The target is the N-terminal domain of a butirosin biosynthesis protein H-type protein from Paenibacillus, and the binder is a 76-residue miniprotein.

Target sequence: MSKKLSISTPYITTYPPYANIFSMIGSCKDSMNWFYNNFVDLKIEDDTIFFAEHPTLFGSCPWLSIEKLTREQIQLEWDSFVHFVIDCIDAGCYLDLTLDQSQIPNAKRTKSPFFHETLIFGYNRSQELIYIADNFRRGAYQTTECTFLEISRAYAHFKPDSYLGINKISVTEIDYNFDLEFVMKSMSSYMNYRLNCIHDASDVYSFWNNKIIRYSERNTLDIRDFHLLWSHKKCMLDRLDYMRENGHLDKERKYDDYIEIVNQSLIQLNFALKYLVTKDHKIVDRIICGNNQIRAKELAILERLFK

Starting binder: MVEKLRESIKQFEKQLEELKELMEEIKEMMKERRDDDDDDDEDEMEELLEEFESFIEELKKVIRKHRKPIDKMEKE

The binder's two long helices lie against a mostly helical face of the target. Down the middle of that face runs a greasy strip that includes I259, L266, L273 and V277. Polar and charged residues line it: E260, N263, N270 and K274 on the helices, R137 and R138 on a nearby loop. In the starting design, helix 1 sets F12, Q15 and L22 along the strip, while helix 2 brings F52, F55 and L59, and its E51 forms a salt bridge with target R138.

Everything here is computed, not measured: each mutant's effect on binding is judged from a predicted structure of the complex. Each mutant is built on the best design so far, called the reference, which at first is the starting design.

For the binder carrying S8W, E51Q and S54Q, the predicted association with the target is disfavored relative to the reference, which stays as it is. On helix 1, W8 still touches target I259, as S8 did. On helix 2, E51 gives up its salt bridge with target R138, and Q51 only grazes I223. Q54 keeps light contacts around G139 and A140. K4 also loses its salt bridge with target E260. A likely factor is that glutamine, being neutral, cannot pair with R138 as glutamate does.

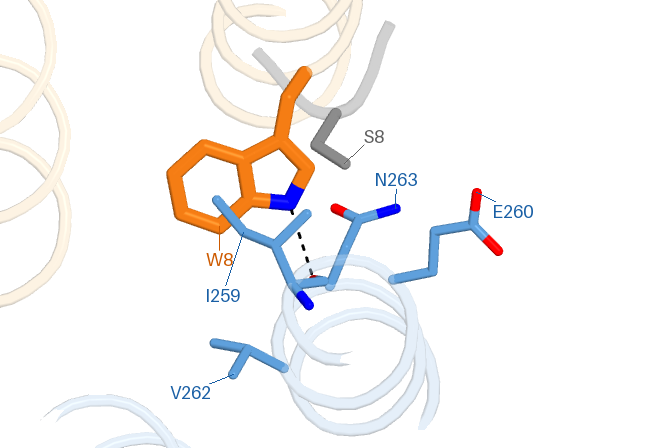
The S8W mutation near target residues I259, E260, V262 and N263, with the old side chain in gray, the new one in orange and the target in blue. Here and below, any dashes link polar atoms that lie close in one sampled model; the discussion ignores those that don't recur across predictions.

Bottom line on F12I, Q15K and L19Y: much poorer predicted binding, and none of the three is kept. All three sit on helix 1. In the reference, F12 nestles among target I259, V262, N263 and L266, Q15 hydrogen-bonds to N270, and L19 rests on N270 too. The mutant's placement on the target is too uncertain for its new contacts to be read, so the structure can't say which mutation does the harm.

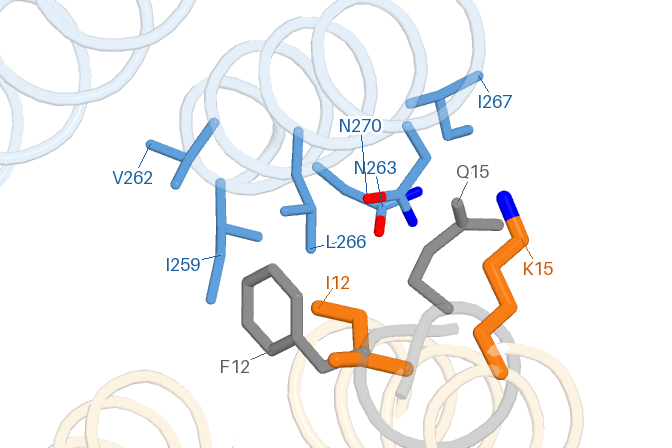
F12I and Q15K, with the mutant laid onto the earlier design's pose, near target residues I259, V262, N263, L266, I267 and N270.

Here is the call for Q11M and E47M: predicted binding is sharply down, and the reference doesn't change. M11, on helix 1, trades target N263 for E260. M47, on helix 2, loses the light touch that E47 had on R138. The whole binder shifts, too: F55 picks up target W230 and L266, while K4 and S8 lose their contacts. With gains and losses scattered like this, the contacts don't single out a cause.

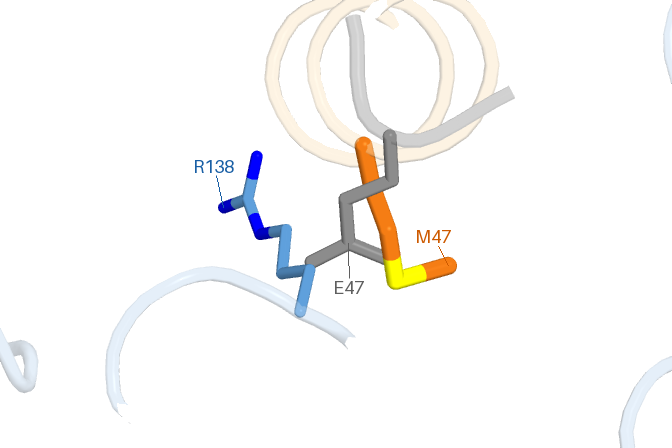
The E47M mutation near target R138, with the old binder laid onto the new pose.

The L22F, E50Y and E53L mutations together severely compromise predicted affinity for the target, so the reference stands. On helix 1, F22 keeps target K274 but loses V277. On helix 2, Y50 now leans on R137, while L53 loses the slight contact E53 had there. S54 gains a hydrogen bond to the backbone of A140. One plausible reason for the drop is that two acidic side chains disappear from beside a positively charged arginine.

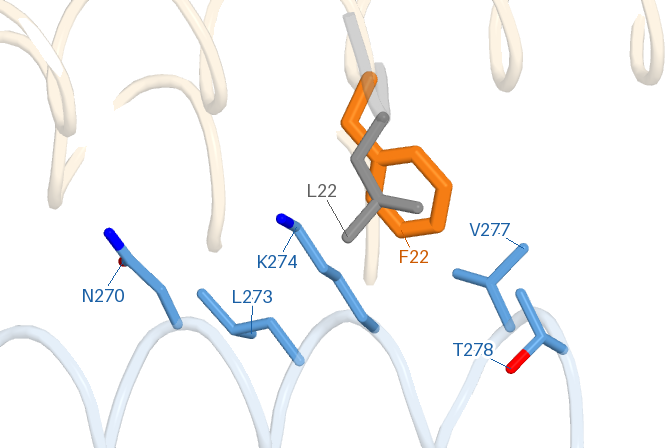
The L22F mutation near target residues N270, L273, K274, V277 and T278.

For the binder carrying S8W, M29R and E47W, the predicted association with the target is favored over the reference, and all three mutations carry forward. The pose shifts, and W8 now reaches target E260, N263 and Q264, where S8 touched only I259. R29, near the end of helix 1, hydrogen-bonds to the backbone of V277, and W47 covers R138. Elsewhere, E18 gains a salt bridge with K274, though F12 loses I259 and V262. The larger side chains probably help by covering more of the target. S8W also appears in the first mutant, which fares worse, so its value seems to depend on its company.

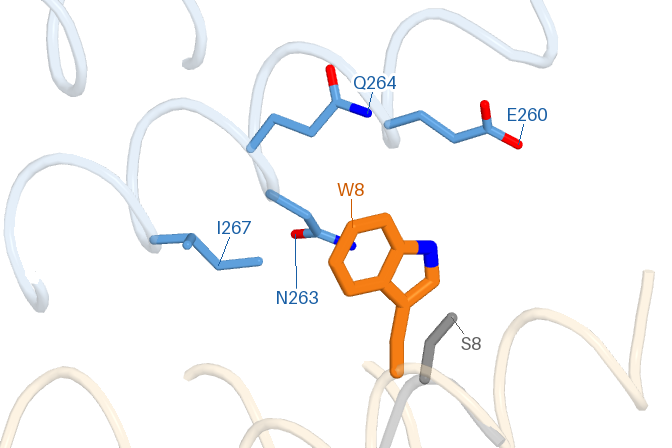
The S8W mutation near target residues E260, N263, Q264 and I267, with the old binder laid onto the new pose.

Bottom line on K4L, W8H and E25Q: far poorer predicted binding, and the reference keeps K4, W8 and E25. L4 still touches target E260 but can't form the salt bridge K4 made with it. H8 gains a hydrogen bond to N263 and loses Q264. Q25 drops a faint contact with V277. Histidine is smaller than tryptophan, so lost coverage at position 8 may be part of the cost.

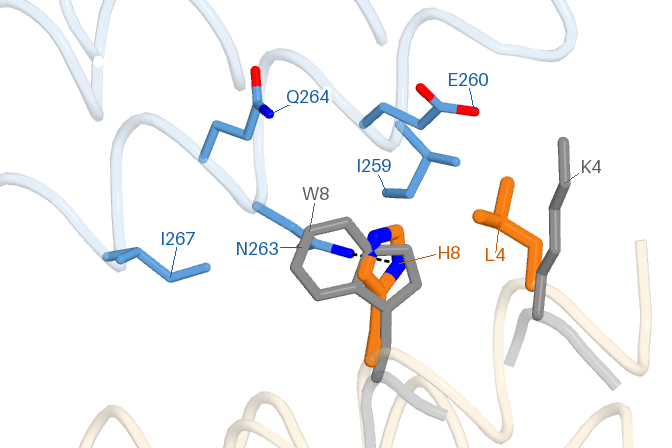
The W8H and K4L mutations near target residues I259, E260, N263, Q264 and I267.

Here is the call for L22E and E53D: predicted binding is down, and neither mutation is kept. E22 stays beside target K274 but leaves V277, which L22 also covered. On helix 2, D53 only brushes R137, where E53 formed a salt bridge. R29 loses its hydrogen bond to the backbone of V277 as well. A charged side chain is probably a poor replacement for leucine next to a greasy valine.

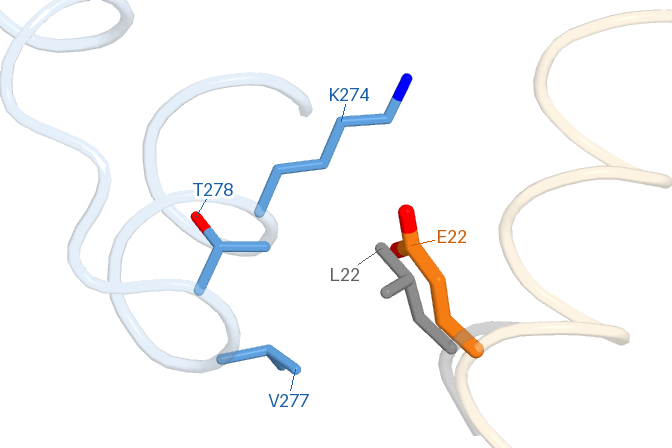
The L22E mutation near target residues K274, V277 and T278.

The I26V, E46V and F52I mutations together spare predicted affinity for the target: the result is about level with the reference, which is retained. V26 keeps the contact I26 has with target V277. V46 finds T110, where E46 had no lasting partner. I52 touches L273 and V277 only lightly, whereas F52 rests firmly on both. The small gain at T110, along with a new contact from E25 to V277, may offset what the phenylalanine gave.

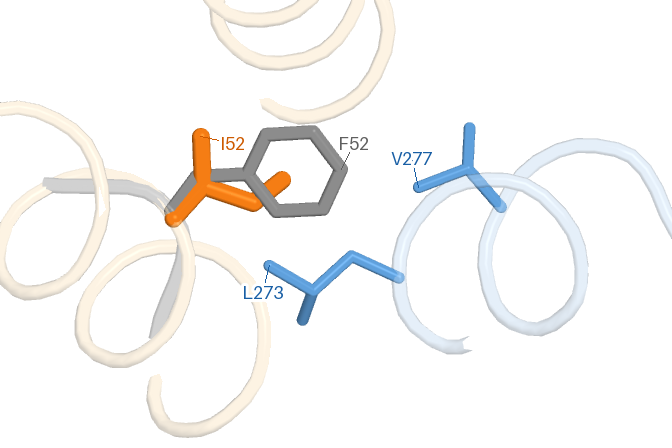
The F52I mutation near target residues L273 and V277.

For the binder carrying Q15H and V62W, the predicted association with the target is strongly disfavored relative to the reference, which keeps Q15 and V62. H15 has only a weak hold on target N270, where Q15 sat squarely. On helix 2, V62 touches L266, but W62 lands on K234, I259 and V262 instead. D43 gains a salt bridge with K111, while S54 loses its hydrogen bond to the backbone of R138. Tryptophan may simply be too bulky for a place that valine fills.

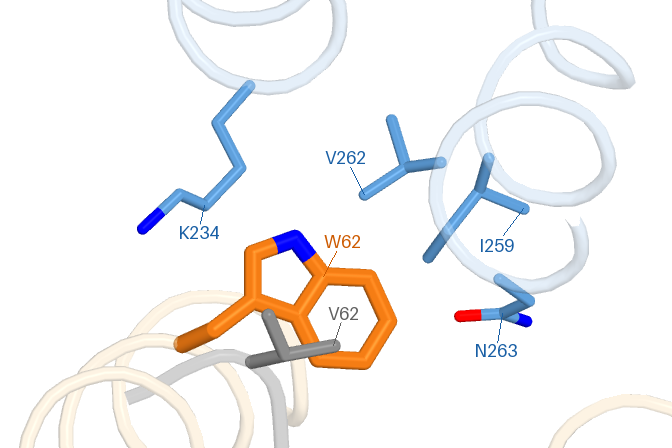
The V62W mutation near target residues K234, I259, V262 and N263, with the old binder laid onto the new pose.

Bottom line on E44D, W47D and F52K: much poorer predicted binding, and the reference is unchanged. Position 44 has no lasting target contact before or after. D47 keeps target R138 and adds a salt bridge to it. K52, however, loses both L273 and V277, and E51 loses its hydrogen bond to H227. The likeliest problem is a charged lysine where the target offers greasy side chains.

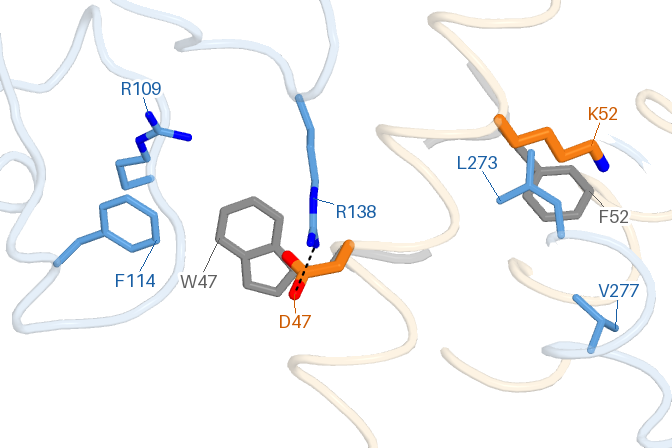
The W47D and F52K mutations near target residues R109, F114, R138, L273 and V277.

Here is the call for F12L, E50P and S54T: predicted binding is steeply down, and none of them is carried forward. F12 touches target N263, L266 and I267, but L12 manages only a light contact with L266. P50 moves onto R137. T54 settles on A140, losing the hydrogen bond S54 makes to the backbone of R138. Leucine lacks phenylalanine's broad aromatic ring, which may explain some of the loss.

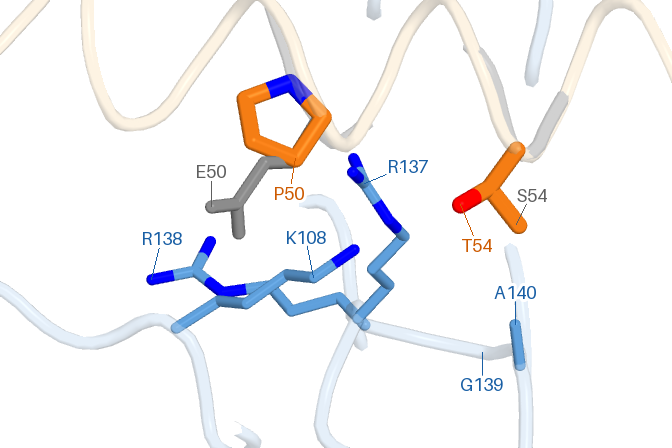
The S54T and E50P mutations near target residues K108, R137, R138, G139 and A140.

The L19I, E51H and E53K mutations together badly compromise predicted affinity for the target, and the reference stays put. I19 holds the same contact with target N270 as L19. H51 swaps a hydrogen bond to H227 for one to the backbone of R138. K53 loses the salt bridge E53 makes with R137. Lysine and arginine are both positively charged, so mild repulsion there could contribute.

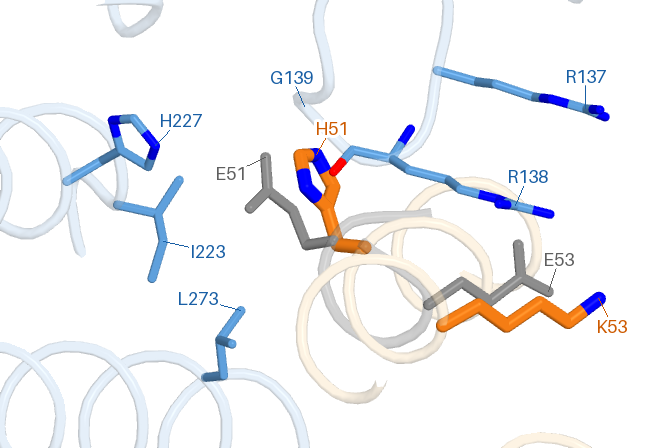
The E51H and E53K mutations near target residues R137, R138, G139, I223, H227 and L273.

For the binder carrying K4M and Q15E, the predicted association with the target is favored over the reference, and both mutations are kept. K4 gives up its salt bridge with target E260, and M4 rests on I259 and E260 instead. E15 stays on N270, hydrogen-bonds to it and adds a salt bridge with K274. L22 gains T278, though L19 loses N270. Glutamate's negative charge suits a neighboring lysine, which probably helps.

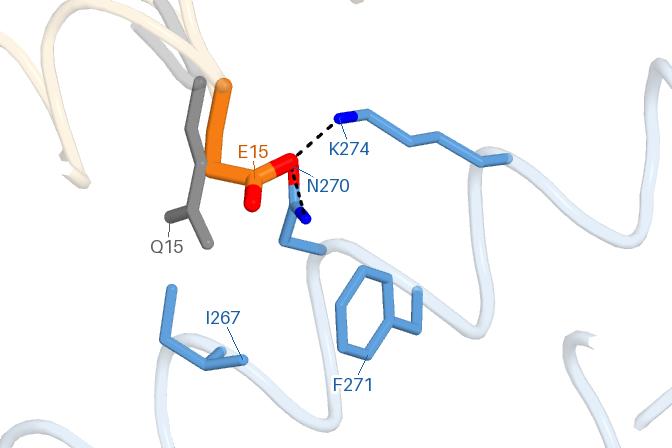
The Q15E mutation near target residues I267, N270, F271 and K274.

Bottom line on E53D and V62Y: poorer predicted binding, so the reference holds. Y62 looks busier than V62, keeping target L266 while adding W230 and a hydrogen bond to N263. D53 loses the salt bridge with R137 and sits against R138, and W47 loses I223. Aspartate is shorter than glutamate, which may be why the R137 pairing is lost.

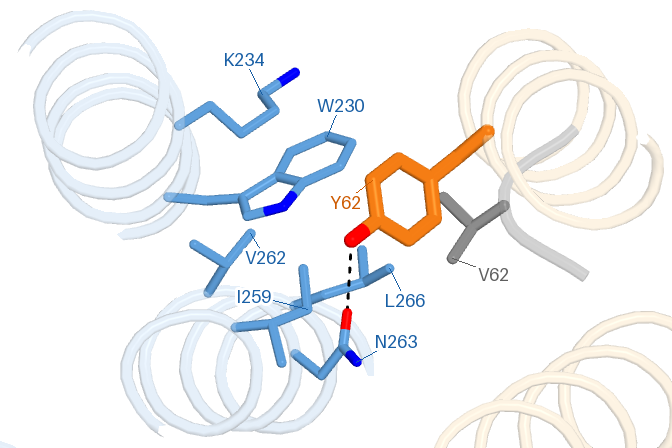
The V62Y mutation near target residues W230, K234, I259, V262, N263 and L266.

Here is the call for E25Q, E46I and W47N: predicted binding is flat, and the reference is retained. Q25 touches target V277 as faintly as E25 did, and I46 loses a slight contact with T110. W47 covers R138, I223 and L276, while N47 merely grazes T110. New salt bridges form elsewhere, from D39 and E42 to K111 and from E50 to R109. Those added charge pairs may make up for the missing tryptophan.

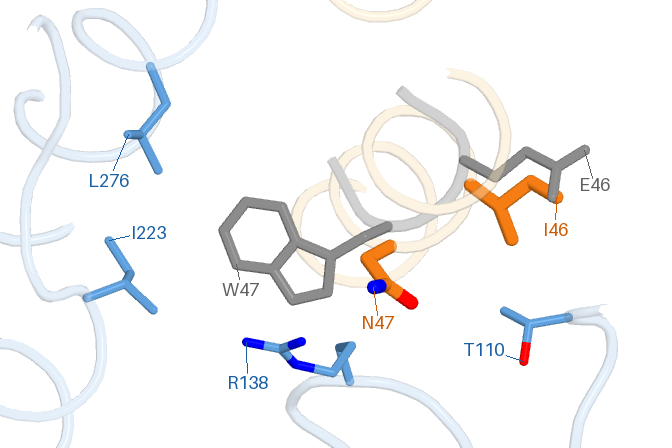
The W47N and E46I mutations near target residues T110, R138, I223 and L276.

That leaves the K4M and Q15E mutant as the best design overall. It also carries S8W, M29R and E47W, and its predicted binding is far better than the starting design's.

Final binder: MVEMLREWIKQFEKELEELKELMEEIKERMKERRDDDDDDDEDEMEWLLEEFESFIEELKKVIRKHRKPIDKMEKE

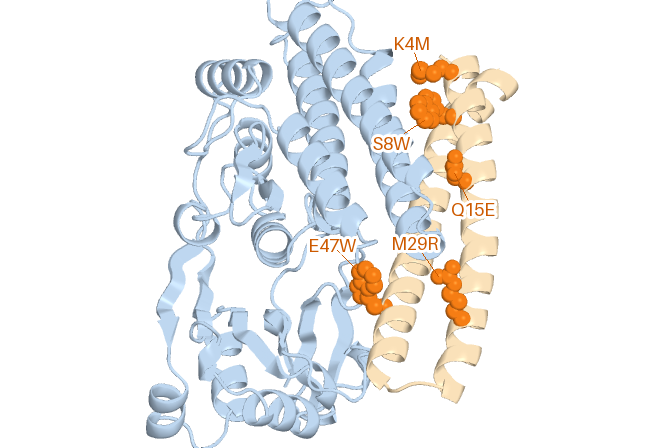
The whole final complex, with the target in pale blue, the binder in pale orange and the side chains that differ from the start as orange spheres.

What does this target want from a binder? The predictions favor a greasy core with well-placed charges around it. On helix 1, F12 should stay aromatic, since both smaller replacements come with large losses, and L22 looks best left as leucine. On helix 2, position 52 needs a greasy side chain: isoleucine is tolerated in its mutant, while lysine appears in one that fares far worse. Position 62 seems to prefer a compact valine over a large aromatic.

Around that core, charge should oppose charge. Glutamate at 15 can pair with target K274, and glutamates at 51 and 53 face R138 and R137. Every mutant that replaces either of those two loses ground. R29 adds a useful hold on the backbone of V277. W8 belongs to the best design, but W47 looks less essential, because its loss is absorbed in one mutant.

The things to avoid are charge against the greasy strip, positive charge facing R137, and bulk at 62. Nearly all of these lessons come from mutations made together, so each is a lead to test singly, not a settled rule.